Antibody variants against a Paenibacillaceae DUF1292 domain-containing protein

Target, a DUF1292 domain-containing protein from Paenibacillaceae: MNITIRNAQLEQVPEPERGYIGKVELVVEGHAEPYEVTLFTKRGKEWDYSLHFLNEPGKEEEILALETLISEDDDMFDRIIDAVWDFYEANEEQSASE

Starting antibody Fv, each chain numbered sequentially: VH: QVQLVQSGAEVKKPGASVKVSCKAFGYNFTHNEMHWVRQAPGQGLEWVGWINPHYLDTNYAQKFQGRVTMTRDTSISTAYMELSRLRSDDTAVYYCARARPRYGALDIWGQGTMVTVSS VL: DIQMTQSPSSVSASVGDRVTIACRASESVGNYLNWYQQRPGKAPQLLIYAASRLHSGVPSRFSGSGSGTDFTLTINSLQPEDFATYYCQQDYSDTFTFGGGTKLEIK

Backbone model:
Amino acid sequence: MNITIRNAQLEQVPEPERGYIGKVELVVEGHAEPYEVTLFTKRGKEWDYSLHFLNEPGKEEEILALETLISEDDDMFDRIIDAVWDFYEANEEQSASE
Amino acid sequence: QVQLVQSGAEVKKPGASVKVSCKAFGYNFTHNEMHWVRQAPGQGLEWVGWINPHYLDTNYAQKFQGRVTMTRDTSISTAYMELSRLRSDDTAVYYCARARPRYGALDIWGQGTMVTVSS
Amino acid sequence: DIQMTQSPSSVSASVGDRVTIACRASESVGNYLNWYQQRPGKAPQLLIYAASRLHSGVPSRFSGSGSGTDFTLTINSLQPEDFATYYCQQDYSDTFTFGGGTKLEIK
């Protein structure tokens, strides 16, 4: 399964809840529709996630296959988390240089 | 290659302080918690604490509270552990170790730094 | 703190044997239980995380089981490189704790 991370964003949750909410757009080669993974963490570890179609509903069999992969391949999940941090840090650098 | 490289061995007298460094290579340093674990000669592993290098939050084992300080310098991808008021029973190898994002298992370990406290 | 108790403290075995190492937590840790291998003079290495998930690159002769308070590491068909010390560790709490270790020696 070939997966491309197309976009990501991370927002810091203000007090009193604290933590971070991330959103990642995934494109899977051969699948009908793109996906969004919503990520949540309280302190930057033990990330929780939910998987949805980005805009229009795609094929149920395809999203279930992707869910299985994300839940079972922890190395790929770690790469998704890295991409979220990469996008967040890149955005902070641009803000600082303006 | 993902790796953690620690500073060299230290010999200290009781009452002194030691600061051990841990430089990260091959991954984005701020994306993972850094833990410190020590091992006295012939003994088991003892957790010292963790630091989140992204927003500089820390947590220390009760035994070390008040004597340990964990810091980092993100510009050089380096974590530090400083232990003060050293005693002879602080003689140990000190390891830094990276935690995984999803499950907090320590998946990458530094080579260890021997700290010897002797009078 | 959550106390982790390993048994046995040491075990002698031969190449080809099956070995089982137990770890008990003083309170439930769910599946937040990890296993490490430490060869003499080396840093520890992760074997198993989340009670039963094999870390990348670890041989399939290693397996973990259990949940809650009782956990087991199993090594099938021991190899010469498996003679080492094994530690369990919980990461359920913000304050991590290790078991006392189990030394696996050649018979």
């Amino acid at each position: 399964m070939n997966i491309t991370i197309r976009n990501a964003q991370l927002e810091q949750v203000p007090e009193p809840e604290r933590g971070y909410i991330g959103k990642v757009e995934l494109v899977v080669e051969g699948h009908a529709e793109p996906y969004e993974v919503t990520l949540f963490t309280k302190r930057g570890k033990e990330w929780d996630y939910s998987l949805h179609f980005l805009n229009e509903p795609g094929k149920e069999e395809e999203i279930l296959a992707l869910e299985t992969l994300i839940s079972e391949d922890d190395d790929m999940f770690d790469r998704i988390i890295d991409a979220v941090w990469d996008f967040y840090e890149a955005n902070e650098e641009q803000s600082a240089s303006e | 290659q993902v790796q953690l490289v620690q500073s060299g061995a230290e010999v200290k007298k009781p009452g002194a302080s030691v600061k051990v460094s841990c430089k990260a290579f091959g991954y984005n340093f701020t994306h993972n918690e850094m833990h410190w674990v020590r091992q006295a000669p012939g003994q088991g592993l003892e957790w010292v604490g963790w630091i989140n290098p992204h927003y500089l939050d820390t947590n220390y084992a009760q035994k070390f509270q008040g004597r340990v300080t964990m810091t980092r310098d993100t510009s050089i991808s380096t974590a530090y552990m400083e232990l003060s008021r050293l005693r002879s029973d602080d003689t140990a190898v000190y390891y830094c170790a990276r935690a995984r994002p999803r499950y907090g298992a320590l998946d990458i370990w530094g080579q260890g730094t021997m700290v010897t406290v002797s009078s | 703190d959550i106390q982790m108790t390993q048994s046995p403290s040491s075990v002698s075995a031969s190449v080809g044997d099956r070995v089982t190492i137990a770890c008990r937590a003083s309170e439930s840790v769910g599946n937040y239980l990890n296993w490490y291998q430490q060869r003499p003079g080396k840093a520890p290495q992760l074997l198993i995380y989340a009670a039963s998930r094999l870390h990348s690159g670890v041989p399939s002769r290693f397996s973990g089981s259990g949940s809650g308070t009782d956990f087991t590491l199993t090594i099938n068909s021991l190899q010469p490189e498996d003679f080492a010390t094994y530690y369990c560790q919980q990461d359920y709490s913000d304050t991590f704790t290790f078991g006392g270790g189990t030394k696996l020696e050649i018979k």

Every structure and binding effect described here is computed, not measured.

Variant 1. With the starting antibody as the template, what does heavy-chain p.Tyr55Phe/p.Pro101Met do?

Result: The pair is predicted to boost binding, and the variant becomes the template. In CDR-H2, Phe55 keeps tyrosine's contact with target Tyr20 and adds Arg43 and Trp85. In CDR-H3, Met101 retains proline's contacts and gains a backbone hydrogen bond to target Asp78, plausibly because it has the amide hydrogen that proline lacks.

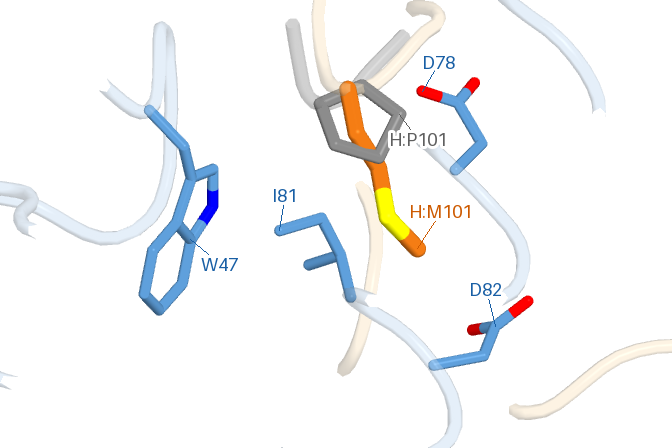
Heavy-chain p.Pro101Met, old side chain gray and new orange, with target Trp47, Asp78, Ile81 and Asp82 in blue. Throughout, dashed lines are the polar contacts of just the one model drawn; some don't hold up in repeat predictions, and the text doesn't count them.

Variant 2. What about heavy-chain p.Arg100Lys with light-chain p.Tyr49Leu?

Result: A weaker binder is expected, so the template stays. Lys100 keeps the salt bridges to target Asp75 and Asp78 but loses arginine's hydrogen bond to the Asp74 backbone. In the framework, Leu49 lacks tyrosine's hydroxyl and gives up another hydrogen bond to target Asp74.

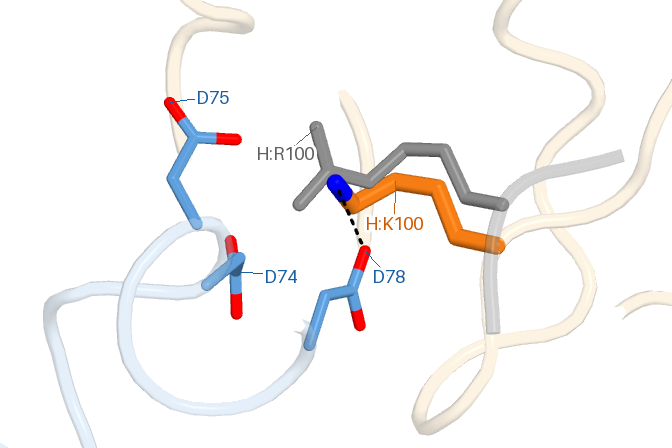
Heavy-chain p.Arg100Lys with target Asp74, Asp75 and Asp78.

Variant 3. And heavy-chain p.Arg100Lys with light-chain p.Tyr49His?

Result: This is also predicted to diminish binding. His49 preserves the hydrogen bond to target Asp74, but Lys100 holds only the salt bridge to Asp78. Both lysine variants suggest that arginine's broader charged group suits this acidic cluster, though neither isolates the edit.

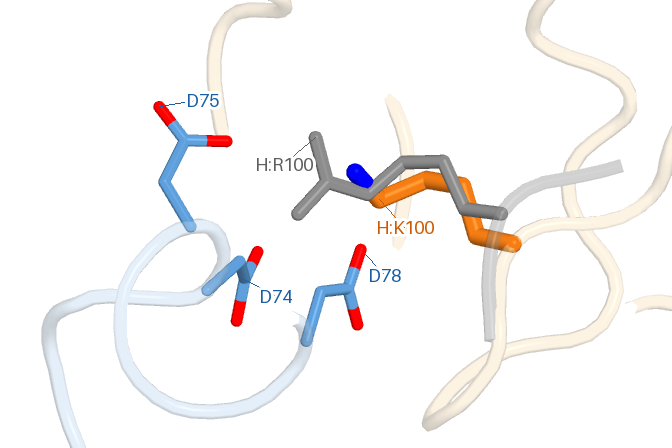
Heavy-chain p.Arg100Lys beside target Asp74, Asp75 and Asp78.

Variant 4. How does heavy-chain p.Asn28Lys/p.Arg102Glu fare?

Result: It is expected to be a much weaker binder. In the template, Asn28 only grazes target Asp86, whereas Arg102 pairs with target Asp74, rests against Phe77 and hydrogen-bonds to the Ile70 backbone. The variant cannot be placed reliably, so repulsion between glutamate and this acidic surface remains an inference.

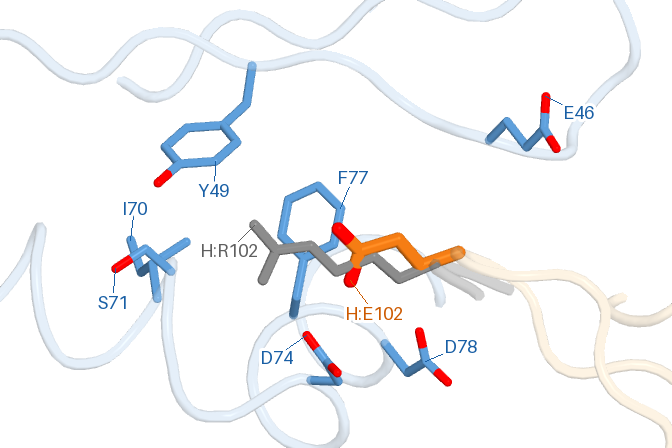
Heavy-chain p.Arg102Glu with target Ile70, Asp74, Phe77 and Asp78.

Variant 5. What follows from heavy-chain p.Glu33Tyr/p.His54Phe?

Result: The variant is expected to be a stronger binder and becomes the template. In CDR-H1, Tyr33 trades salt bridges to target Arg43 and Lys45 for a hydrogen bond to the Arg43 backbone, lying along Gly44 and Lys45. Heavy-chain Asp57 replaces light-chain Asp94 as a charge partner for Arg43. Phe54 meets target Trp85 and Tyr88 as histidine did, and its less polar ring may suit them better.

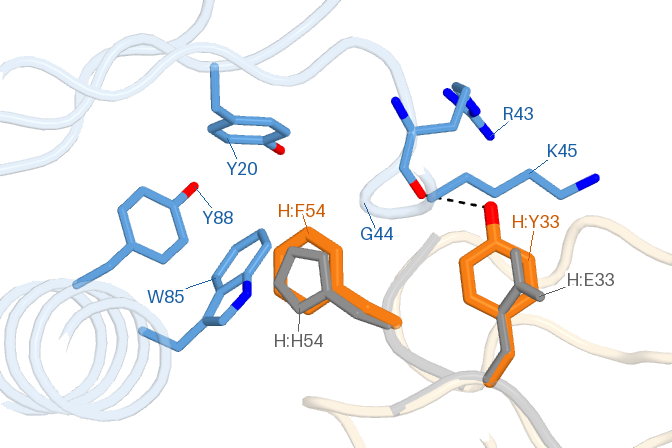
Heavy-chain p.Glu33Tyr/p.His54Phe with target Arg43, Gly44, Lys45, Trp85 and Tyr88.

Variant 6. What does heavy-chain p.His31Val/p.Arg100Tyr do?

Result: It is predicted to diminish binding greatly, and no dependable structure emerges. Valine's side chain cannot reproduce the hydrogen bonds from His31 to target Asp82 and Glu89, while tyrosine removes the charge facing target Asp75 and Asp78. Either loss could matter.

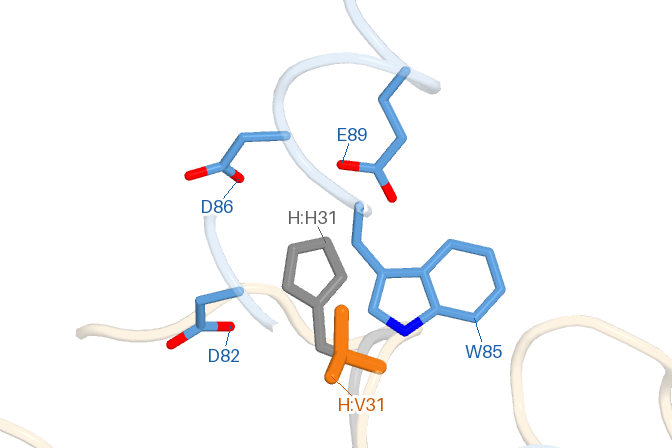
Heavy-chain p.His31Val, overlaid on the template's pose, with target Asp82, Trp85, Asp86 and Glu89.

Variant 7. How about heavy-chain p.His31Phe/p.Asp57Gln?

Result: A much weaker binder is expected. The antibody sits differently, with Phe31 against target Leu10, Gln12, Tyr20 and Tyr88 instead of histidine's acidic partners. Neutral Gln57 loses the salt bridge to target Arg43 and finds no lasting replacement.

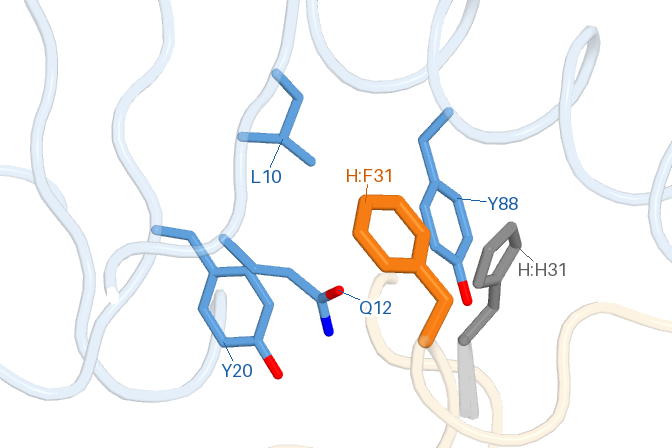
Heavy-chain p.His31Phe, with the template overlaid on the new pose, beside target Leu10, Gln12, Tyr20 and Tyr88.

Variant 8. What happens with heavy-chain p.Asn52Ile/p.Tyr103Asp?

Result: Binding is predicted to diminish sharply. Ile52 loses asparagine's hydrogen bond to the target Arg43 backbone. Asp103 gives up tyrosine's contact with target Asp74, perhaps because like charges repel. Heavy-chain Thr30 and His31 also lose their hydrogen bonds to target Glu89.

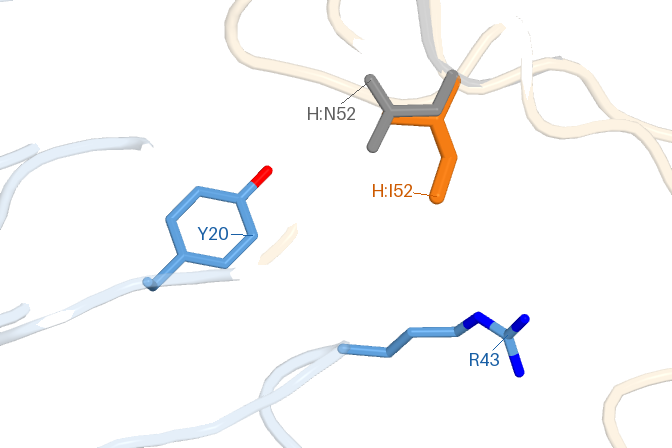
Heavy-chain p.Asn52Ile, with the template overlaid on the new pose, beside target Tyr20 and Arg43.

Variant 9. What about heavy-chain p.Arg102Gly with light-chain p.Tyr49Trp?

Result: This is expected to be a far weaker binder, and its placement is uncertain. Glycine removes the side chain that reaches target Ile70, Asp74 and Phe77, and bulky tryptophan may fit poorly where tyrosine bonds to Asp74.

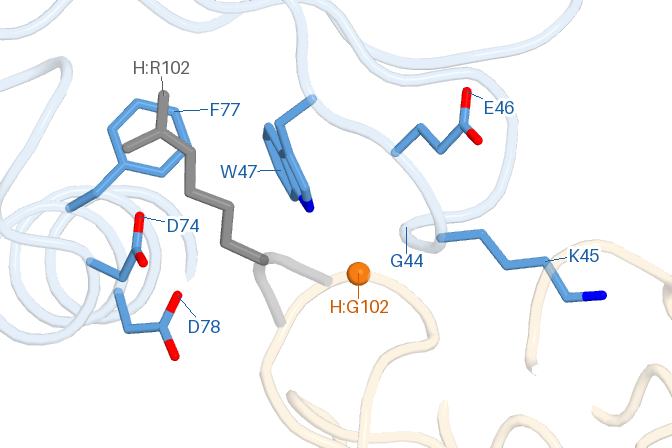
Heavy-chain p.Arg102Gly, overlaid on the template's pose, with target Trp47, Asp74, Phe77 and Asp78.

Variant 10. How does heavy-chain p.Arg100His fare with light-chain p.Tyr32Arg?

Result: Together they are predicted to diminish binding greatly. Shorter and mostly uncharged, His100 loses the salt bridges to target Asp75 and Asp78. In CDR-L1, Arg32 replaces a hydrogen bond to target Glu46 with a salt bridge, apparently too little to compensate.

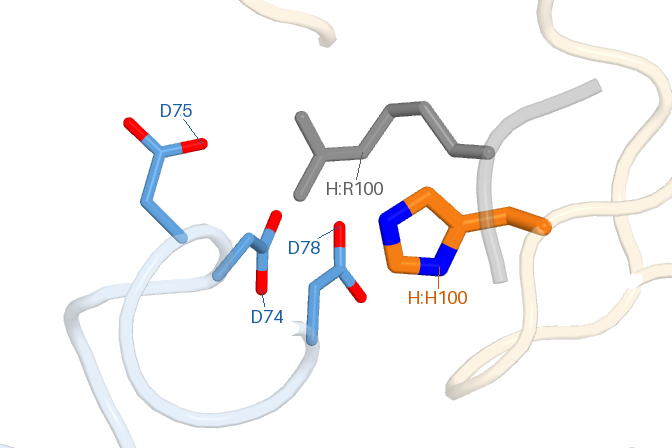
Heavy-chain p.Arg100His with target Asp74, Asp75 and Asp78.

Variant 11. What follows from heavy-chain p.Asn28Ile/p.Arg100Glu?

Result: A far weaker binder is expected, with no trustworthy model of the complex. Since Asn28 makes little contact in the template, the likelier cause is the negative charge of Glu100 facing target Asp74, Asp75 and Asp78.

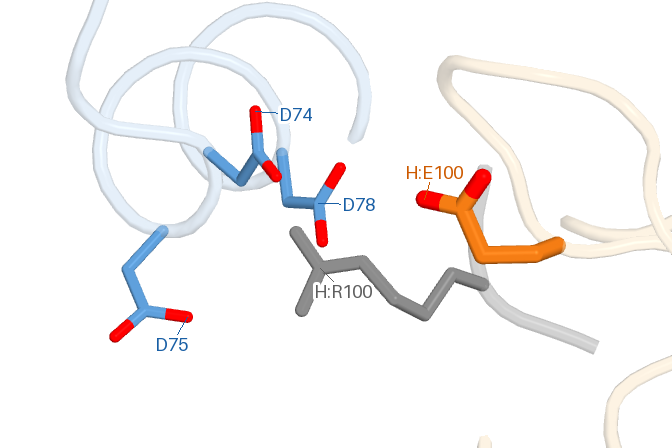
Heavy-chain p.Arg100Glu with target Asp74, Asp75 and Asp78.

Variant 12. What does heavy-chain p.Tyr33Pro do alongside light-chain p.Asp91Ser?

Result: The edits are predicted to boost binding, and both enter the template. Pro33 keeps only the contact with target Lys45, which Ser91 brushes where aspartate had no steady partner. Elsewhere, heavy-chain Met101 reaches target Phe77, and heavy-chain Arg102 and Tyr103 gain hydrogen bonds to target Ser71 and Glu46, respectively, while losing other contacts. The edited residues' own contacts do not explain the gain.

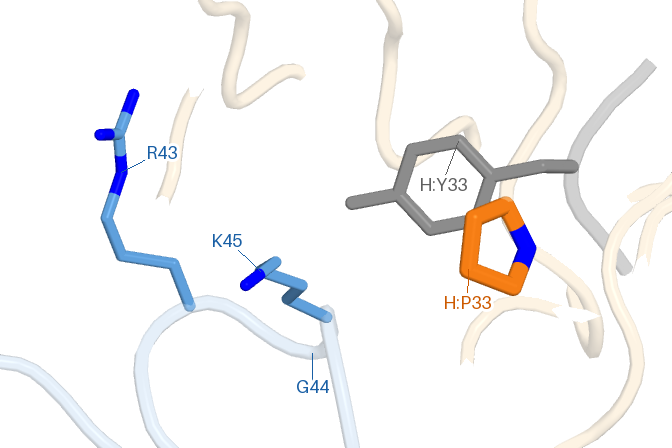
Heavy-chain p.Tyr33Pro with target Arg43, Gly44 and Lys45.

Variant 13. How about heavy-chain p.Asp57Glu with light-chain p.Tyr32Arg?

Result: Predicted binding is essentially unchanged, and the template stays. Glu57 keeps aspartate's contacts with target Tyr20 and Arg43 and adds a salt bridge to the latter, while Arg32 pairs with target Glu46. These salt bridges bring no evident benefit. The tolerance of Arg32 here points toward His100 as the problem in variant 10.

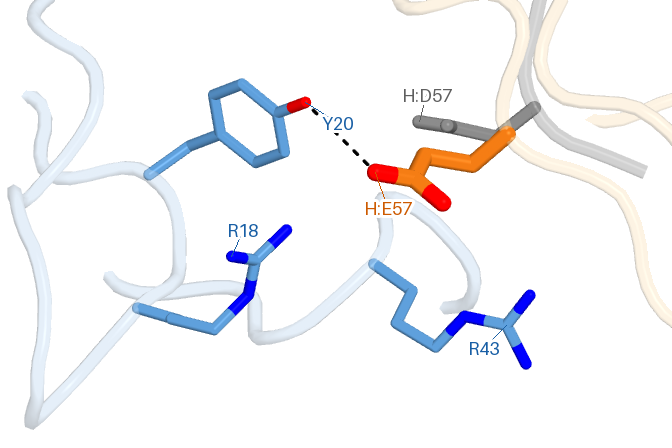
Heavy-chain p.Asp57Glu with target Arg18, Tyr20 and Arg43.

Variant 14. What happens with heavy-chain p.Phe54Ile/p.Met101Ile?

Result: The variant is expected to be a weaker binder. Ile54 still touches target Trp85 but no longer Tyr88 or Glu89. Ile101 keeps methionine's packing partners yet loses its backbone hydrogen bonds to target Trp47 and Asp78, possibly because it branches close to the backbone.

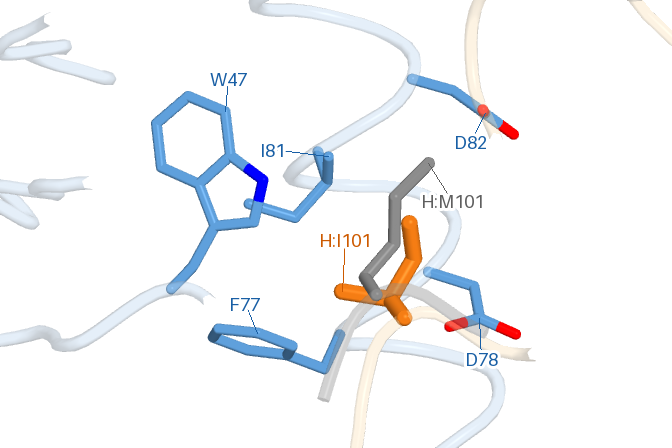
Heavy-chain p.Met101Ile with target Trp47, Phe77, Asp78 and Ile81.

Variant 15. How does heavy-chain p.Phe55Leu/p.Arg102Leu fare?

Result: It is predicted to diminish binding severely, and the complex cannot be modelled reliably. Leu55 lacks the ring that meets target Gln12, Tyr20 and Trp85. Leu102 can supply neither arginine's salt bridge to target Asp74 nor its hydrogen bonds to the Ile70 and Ser71 backbone.

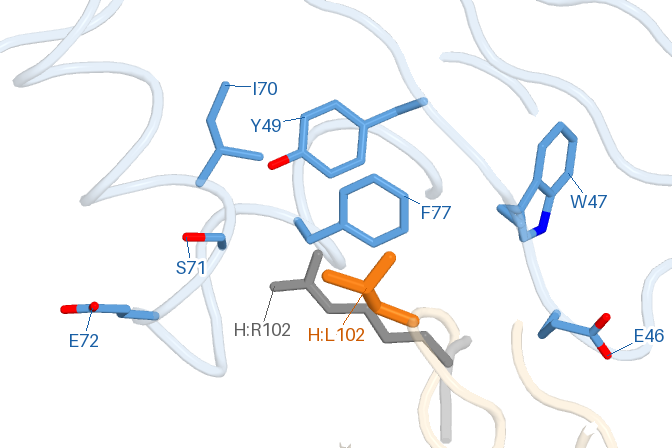
Heavy-chain p.Arg102Leu with target Trp47, Ile70, Ser71 and Phe77.

Variant 16. What about heavy-chain p.His31Asp/p.Asn59Glu?

Result: A weaker binder is expected. Glu59 forms a salt bridge with target Arg43, which asparagine only skims, but the antibody shifts position. Asp31 exchanges histidine's contacts with target Asp82, Trp85 and Glu89 for a backbone hydrogen bond to Tyr88, perhaps repelled by the acids.

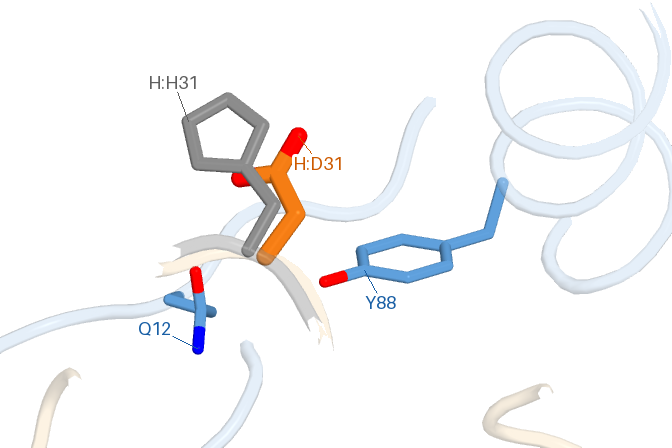
Heavy-chain p.His31Asp, with the template overlaid on the new pose, beside target Gln12 and Tyr88.

Variant 17. What does heavy-chain p.Phe54Arg do with light-chain p.Tyr32Lys?

Result: The pair is predicted to boost binding and is kept. Arg54 still lies against target Trp85 and Tyr88 and adds salt bridges to Glu89 and Glu92, so its long, charged side chain appears to suit both rings and acids. Lys32 replaces tyrosine's hydrogen bond to target Glu46 with a salt bridge.

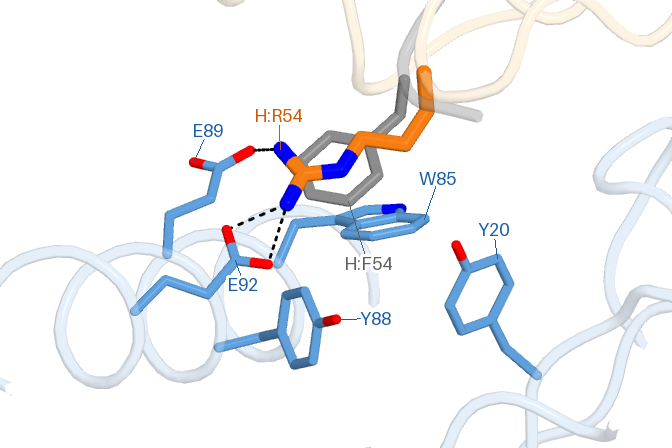
Heavy-chain p.Phe54Arg with target Trp85, Tyr88, Glu89 and Glu92.

Variant 17 ranks best overall and is expected to be a much stronger binder than the start. It carries heavy-chain p.Glu33Pro/p.His54Arg/p.Tyr55Phe/p.Pro101Met and light-chain p.Tyr32Lys/p.Asp91Ser.

Its sequence: VH: QVQLVQSGAEVKKPGASVKVSCKAFGYNFTHNPMHWVRQAPGQGLEWVGWINPRFLDTNYAQKFQGRVTMTRDTSISTAYMELSRLRSDDTAVYYCARARMRYGALDIWGQGTMVTVSS VL: DIQMTQSPSSVSASVGDRVTIACRASESVGNKLNWYQQRPGKAPQLLIYAASRLHSGVPSRFSGSGSGTDFTLTINSLQPEDFATYYCQQSYSDTFTFGGGTKLEIK

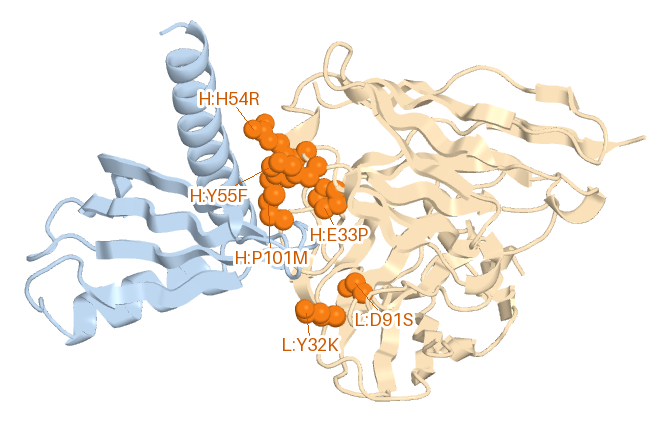
The final complex, target pale blue and antibody pale orange, with side chains that differ from the start as orange spheres.

Against this target, the predictions favor positive charges and hydrogen-bond donors along the acidic helical surface. Heavy-chain Arg100 and Arg102 engage the cluster of target Asp74, Asp75 and Asp78, supported by light-chain Tyr49 and Arg53. Heavy-chain His31 bonds to target Asp82 and Glu89, and heavy-chain Arg54 spans the nearby rings and glutamates. The nonpolar contacts appear to suit a flexible methionine at heavy-chain 101 and an aromatic ring at heavy-chain 55. At the target's Arg43 to Glu46 loop, the favored design offers heavy-chain Pro33, polar Asn52 and acidic Asp57, plus basic light-chain Lys32.

Because the edits come in pairs, single-position preferences are inferences. Still, the predictions favor keeping heavy-chain His31, Arg100 and Arg102, and avoiding acids opposite the acidic surface or branched nonpolar residues in place of hydrogen-bonding ones.